# Side-chain swaps in a minibinder against YedL

The target is the putative N-acetyltransferase YedL from Alcaligenaceae.

Target sequence: METELDGRLLALRQALAISIALSTRGHPQATGMALELLDDLRSHADSTPADAPFDAPVWVQGAQDELEQISRLVRAFTQTQD

Starting binder sequence: ERPLRNVVRAMANLNPDSSDDIIELIEVLIDYIDELVETVSGNEGLVRILKKLKGLLQAFIRFVRANS

Predicted starting complex, target first:
């Protein structure tokens, strides 16, 4: 069960990263803007106060990790276009 | 789940030199994001992130069409 769900999430991550990389292919400024937006989304995913006694909710950690992985893949796919 | 299946199919059949294939992939991703928004509608933070990703993808459709 979790193996199928992991595959579906990986496909989503890959599809999103490929879409961004191909959409901005040949246009490094557009790629940079997309990466900046992904970084902004990652930075704003956590609204929990800094002095909270708990770690951020699990979904926040997952969202931040996913946005970072998407950004990494965009960079990788863009570099292979050279 | 039908939208996710469409995403997987669009990726498997993607011709990276085809603007139509790129737009198709983005469109099915947008459909999947719309479904995720409904699924997680009680989580305002996640909904906000998903809607911003949708907006980004819509902008990239316009960008691809302008440069194809």
């Amino acid at each position: 069960m979790e193996t199928e769900l992991d595959g579906r999430l990986l496909a989503l991550r890959q599809a999103l990263a490929i879409s961004i990389a191909l959409s901005t292919r040949g246009h490094p400024q557009a790629t940079g803007m997309a990466l900046e937006l992904l970084d902004d989304l990652r930075s704003h995913a956590d609204s929990t106060p800094a002095d909270a006694p708990f770690d951020a909710p699990v979904w926040v950690q997952g969202a931040q990790d996913e946005l970072e992985q998407i950004s990494r893949l965009v960079r990788a796919f863009t570099q292979t276009q050279d | 789940e039908r939208p996710l299946r469409n995403v997987v199919r669009a990726m498997a059949n993607l011709n990276p030199d085809s603007s139509d294939d790129i737009i198709e992939l983005i469109e099915v991703l947008i459909d999947y994001i719309d479904e995720l928004v409904e699924t997680v509608s009680g989580n305002e933070g996640l909904v906000r992130i998903l809607k911003k990703l949708k907006g980004l993808l819509q902008a990239f459709i316009r960008f691809v069409r302008a440069n194809s």

Every structure and every effect on binding described here comes from computational prediction, not from measurement.

## Trial 1: F63S

F63S versus the incumbent, for now the starting design: predicted binding is weaker. Phe63, in the binder's third helix, rests against target Ser23, His27 and Ala30. With serine there, the binder cannot be placed reliably, probably because so small a side chain leaves that patch uncovered. Phe63 stays.

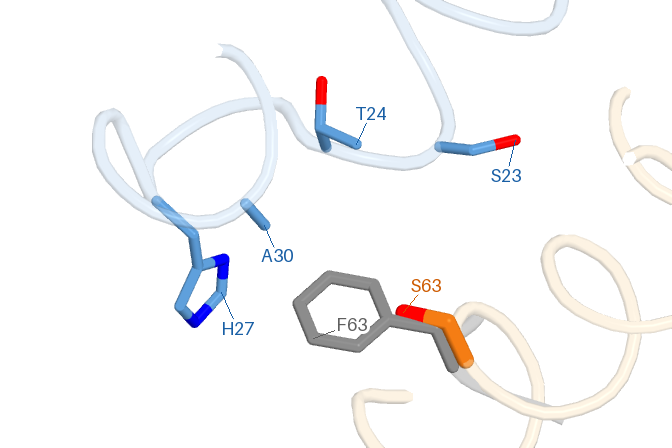
F63S beside target Ser23, His27 and Ala30, with the old side chain gray, the new one orange and target residues blue. Here and below, any dashes link polar atoms that lie close in one sampled model; only those that persist from model to model count as bonds in the text.

## Trial 2: I26L

The expectation is that I26L leaves binding essentially unchanged. Ile26, in the binder's second helix, only grazes target Ser19 and Ser23, while leucine sits more firmly against Ser19. Extra hydrocarbon contact with a small polar residue seems to offer little, and the swap is not kept.

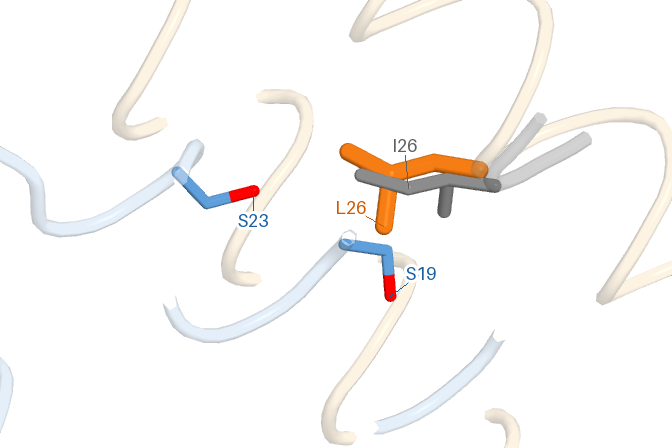
I26L beside target Ser19 and Ser23.

## Trial 3: L56W and F60T

Once L56W and F60T are made, the modelled interaction is undermined. In the binder's third helix, Leu56 meets target Leu37, and Phe60 spans target Ile20, Ser23, Thr24 and Ala34. The variant has no dependable bound arrangement. Tryptophan may crowd its site, or threonine may underfill its own, but the effects cannot be separated. Both swaps are dropped.

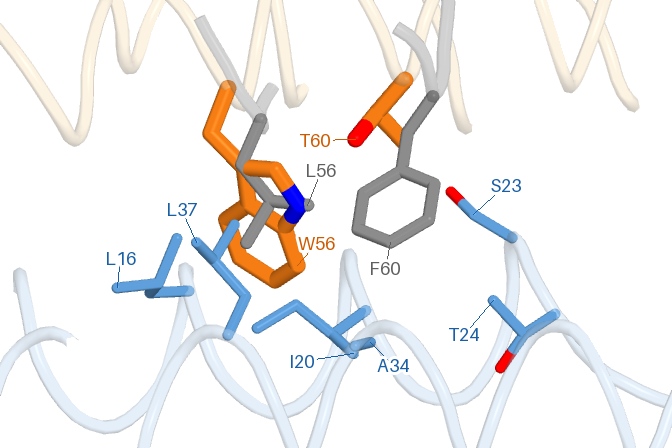
L56W and F60T among target Ile20, Ser23, Thr24, Ala34 and Leu37.

## Trial 4: I26T

I26T modifies the binder, and its predicted affinity holds steady. Threonine replaces isoleucine's faint contact with target Ser19 and Ser23 with a hydrogen bond to Ser19. Polar groups must give up water to pair with each other, which may cancel the benefit. The incumbent stands.

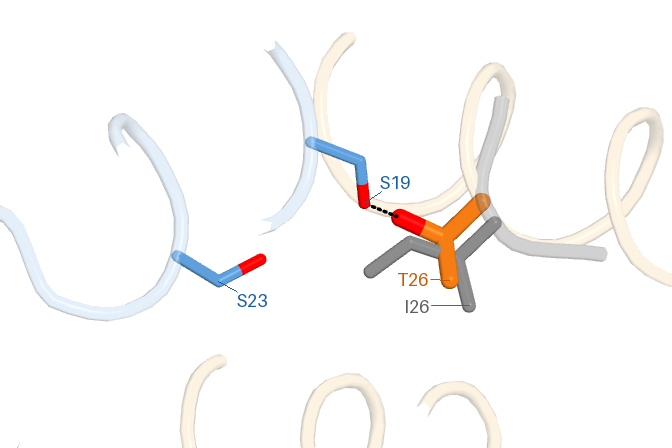
I26T next to target Ser19 and Ser23.

## Trial 5: V7R and F63I

V7R with F63I versus the incumbent: computed binding is weaker. Val7, in the binder's first helix, brushes target Ala15, while binder Phe63 covers target Ser23, His27 and Ala30. The new complex is too uncertain to read contacts from. Losing the ring is a plausible cause, as with F63S, though the bulky, charged arginine could also contribute. Neither swap is kept.

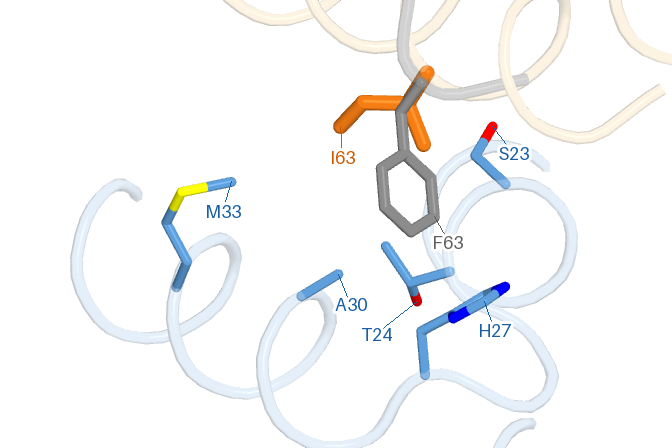
F63I near target Ser23, His27, Ala30 and Met33.

## Trial 6: Y32L

The prediction is that Y32L strengthens binding. Tyr32, in the binder's second helix, lies against target Leu12, and leucine reaches both Leu12 and Arg8. Binder Leu29 and Ile33 also close in on target Leu12, and binder Leu4 meets target Gly7. A wholly nonpolar side chain probably suits this hydrophobic cluster better than one bearing a hydroxyl. This variant becomes the incumbent.

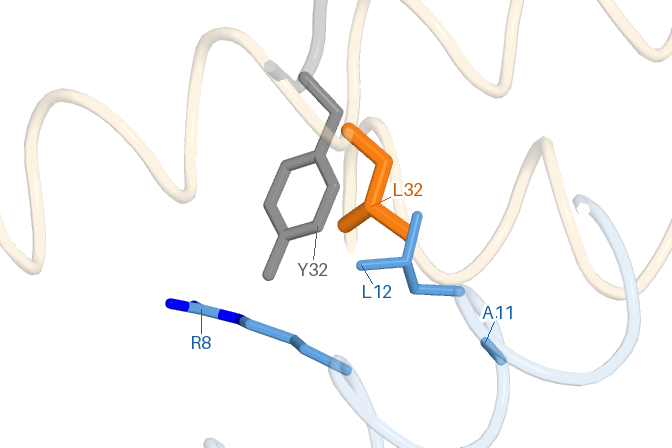
Y32L with target Arg8, Ala11 and Leu12.

## Trial 7: F60L

Once F60L is made, the modelled interaction is greatly strengthened. Leucine keeps phenylalanine's contacts with target Ile20 and Ser23 and gives up Thr24 and Ala34, while binder Leu56 now reaches target Ile20. The ring may have been propping the third helix away from the target, so that a smaller hydrophobic residue fits better despite touching less. F60L joins Y32L in the incumbent.

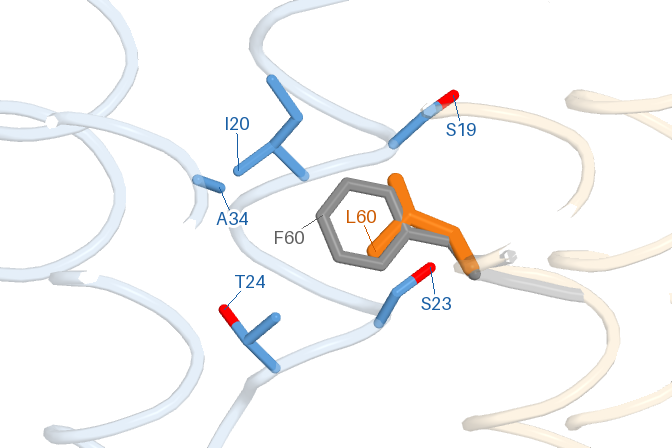
F60L among target Ile20, Ser23, Thr24 and Ala34.

## Trial 8: E44R

E44R reverses a charge on the binder, and predicted affinity holds steady. Neither glutamate nor arginine makes a lasting contact with the target from this third-helix position, which likely explains the indifference. The incumbent keeps Glu44.

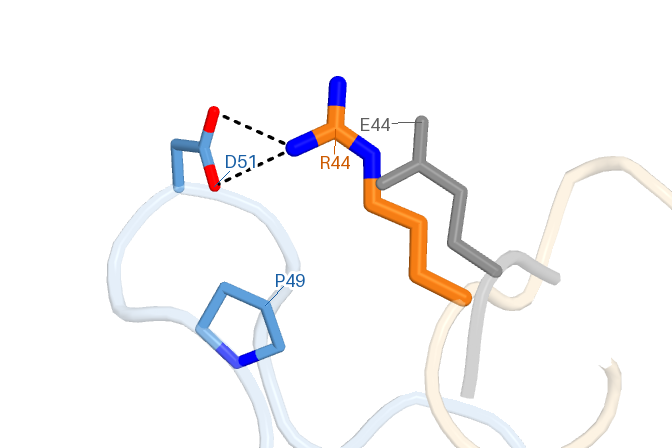
E44R with target Pro49 and Asp51.

## Trial 9: R2K and M11Y

R2K with M11Y versus the incumbent: predicted binding is equivalent. In the binder's first helix, lysine loses the salt bridge that Arg2 makes with target Glu4. Tyrosine keeps binder Met11's contacts with target Gln14 and Ala15 and adds Ile18, while binder Ile49 leaves target Ala45. Gains and losses may cancel, or each may matter little. Neither swap goes forward.

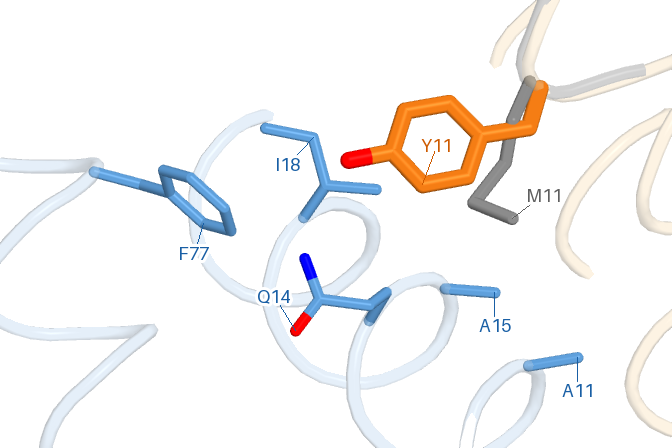
M11Y beside target Gln14, Ala15 and Ile18.

## Trial 10: L60D

L60D is expected to weaken binding sharply. Aspartate still meets target Ser23 but loses leucine's contact with target Ile20. Binder Ile22 gains target Ser23, and binder Ile26 leaves target Ser19. Burying a carboxylate beside a hydrophobic side chain is costly, and is the likely problem here. The incumbent retains Leu60.

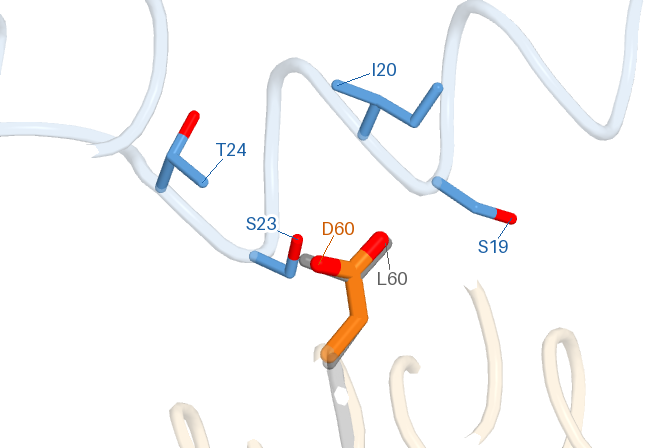
L60D near target Ser19, Ile20 and Ser23.

## Trial 11: T39E

Once T39E is made, the computed interaction is preserved as in the incumbent. Thr39, in the binder's second helix, hydrogen-bonds to target Arg8. Glutamate forms a salt bridge instead, and binder Leu25 picks up target Ile18. Either polar partner appears to serve the arginine about equally well, so Thr39 stays.

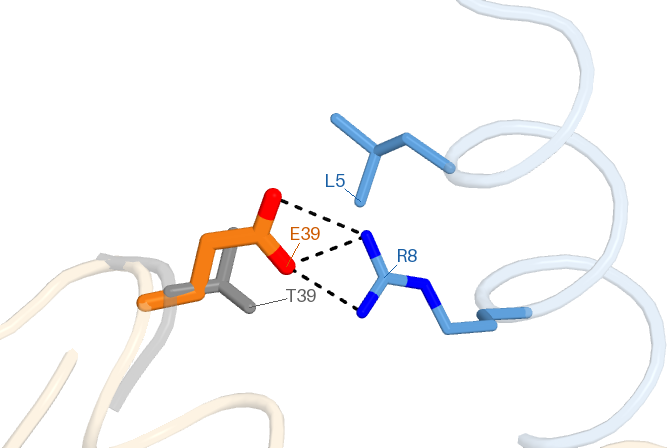
T39E with target Leu5 and Arg8.

## Trial 12: L36M and L56P

L36M and L56P alter the binder, and its predicted affinity falls. Methionine extends binder Leu36's reach from target Arg8 to Leu9 and Leu12 as well. Proline keeps binder Leu56's contact with target Leu37 but loses Ile20. New contacts appear elsewhere, yet the pair is rejected. Proline lacks the backbone hydrogen that a helix uses for bonding, making it the likelier culprit, though neither swap is tested alone.

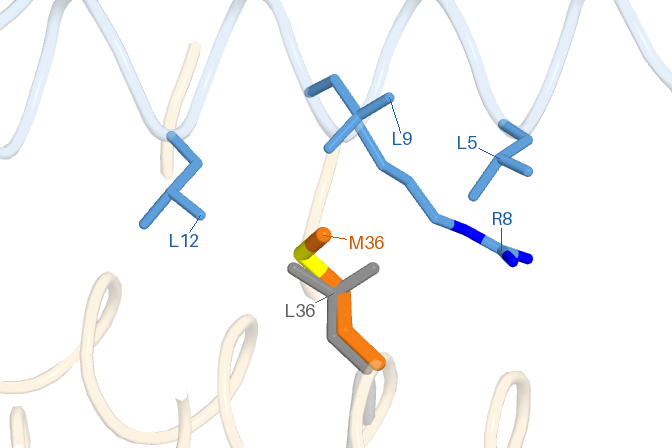
L36M among target Arg8, Leu9 and Leu12.

## Trial 13: I26L

I26L versus the present incumbent: modelled binding is weaker. Both side chains lie against target Ser19, so the local contact does not explain it. Elsewhere, binder Ile22 and Leu25 gain contacts, but binder Thr39 loses its hydrogen bond to target Arg8 and binder Leu53 leaves target Leu16, suggesting a shifted fit. The same swap is neutral in trial 2, so its effect appears to depend on the surrounding sequence. Ile26 stays.

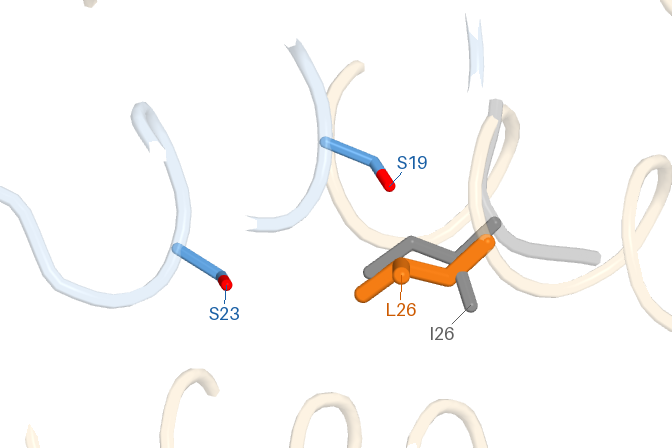
I26L alongside target Ser19 and Ser23.

## Trial 14: L29Y

The prediction is that L29Y weakens binding severely. Leu29, in the binder's second helix, nestles among target Leu12, Ala15 and Leu16. With tyrosine, no trustworthy complex emerges. The space against this target helix is probably too tight for a large, rigid ring, and the swap is discarded.

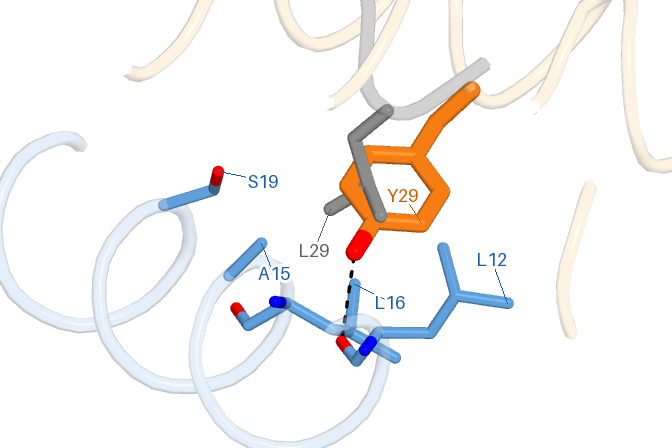
L29Y among target Leu12, Ala15 and Leu16.

## Trial 15: L4F and E35W

Once L4F and E35W are made, the computed interaction is badly undermined. Binder Leu4 touches target Gly7 and Arg8, whereas phenylalanine keeps only Arg8. Tryptophan removes binder Glu35's salt bridge to that arginine and finds no stable contact of its own. Some contacts form elsewhere, but binder Ile26, Leu29 and Leu32 all lose packing. Disruption around target Arg8 by either swap could be responsible, and both are dropped.

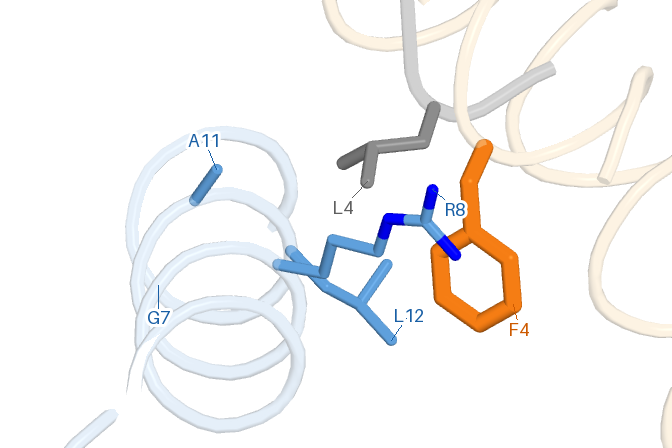
L4F near target Gly7, Arg8 and Ala11.

## Trial 16: K52I

K52I changes the binder's third helix, and predicted affinity holds steady. Lysine leans on target Leu41, and isoleucine reaches Leu37 too, while binder Leu25 gains target Ile18. Lysine's hydrocarbon stem may already provide what this site needs. The incumbent is unchanged.

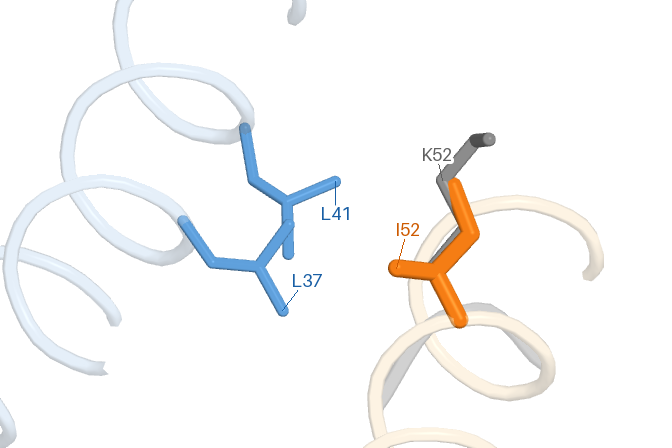
K52I beside target Leu37 and Leu41.

## Trial 17: L32F

L32F versus the incumbent: modelled binding is equivalent. Both side chains contact target Arg8 and Leu12, although binder Leu4, Leu29 and Leu36 lose some packing with phenylalanine present. Since a ring is tolerated, the original tyrosine's drawback is more likely its hydroxyl than its size. The binder keeps Leu32.

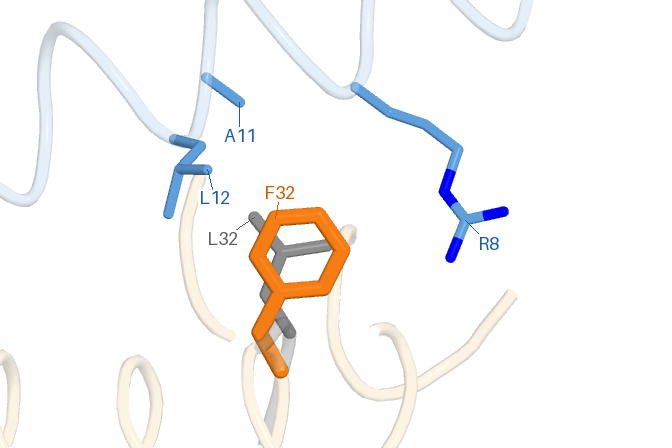
L32F with target Arg8, Ala11 and Leu12.

## Trial 18: E1S and L29T

Together, E1S and L29T are expected to strengthen binding. The incumbent's Glu1 has no persistent target contact, while serine skims target Glu4 and Arg8. Threonine keeps binder Leu29's contact with target Ala15 but releases Leu12 and Leu16. Binder Leu25 gains target Ile18, and binder Ile26 leaves target Ser19. A smaller residue may let the second helix settle, or removing a negative charge near target Glu4 may help. Neither swap can be credited alone, and both are kept.

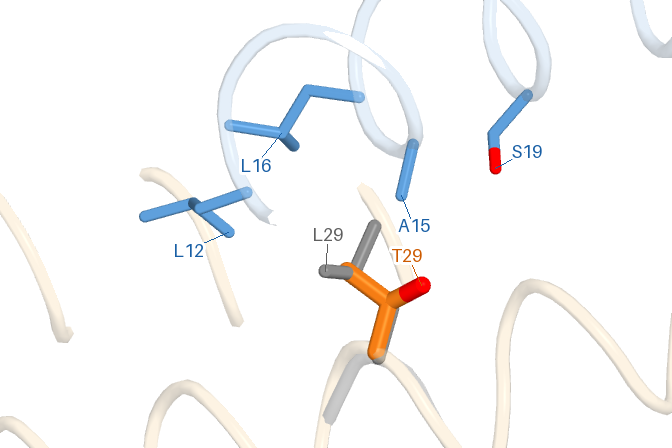
L29T among target Leu12, Ala15, Leu16 and Ser19.

## The best design

The best design of the series carries E1S, L29T, Y32L and F60L. It is predicted to bind far better than the start, with a confidently modelled interface.

Final binder sequence: SRPLRNVVRAMANLNPDSSDDIIELIEVTIDLIDELVETVSGNEGLVRILKKLKGLLQALIRFVRANS

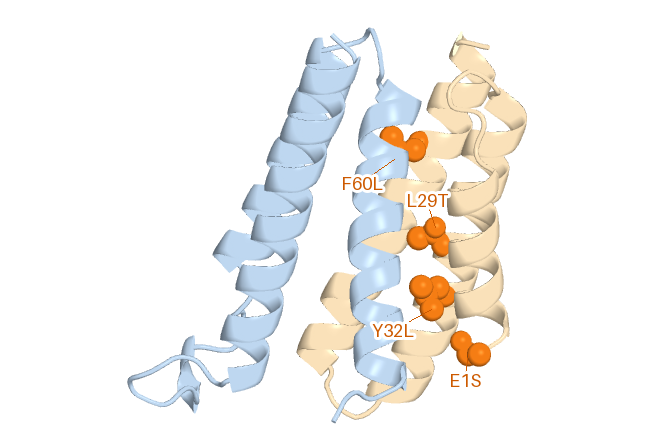
The final complex, with the target pale blue, the binder pale orange and side chains that differ from the start as orange spheres.

## What this target wants from a binder

The predictions favor hydrophobic side chains of the right size. The clearest case is binder position 60, facing target Ile20 and Ser23, where leucine fares far better than phenylalanine or aspartate. Binder position 32, against target Arg8 and Leu12, takes leucine or phenylalanine in preference to tyrosine. Binder position 63 favors its aromatic ring over target Ser23, His27 and Ala30. At binder position 29, facing target Ala15, compact threonine does well alongside E1S, while tyrosine does very poorly.

The favored design also surrounds target Arg8 with binder Leu4 and Leu36, a salt bridge from Glu35 and a polar partner at position 39. Binder Leu56 bridges target Ile20 and Leu37. Paired swaps suggest avoiding proline or tryptophan at binder position 56 and aromatics at 4 and 35, though their individual costs are unknown. Extra contacts from binder positions 11, 26 and 52 bring no predicted gain in the variants tried, so fit appears to matter more than reach.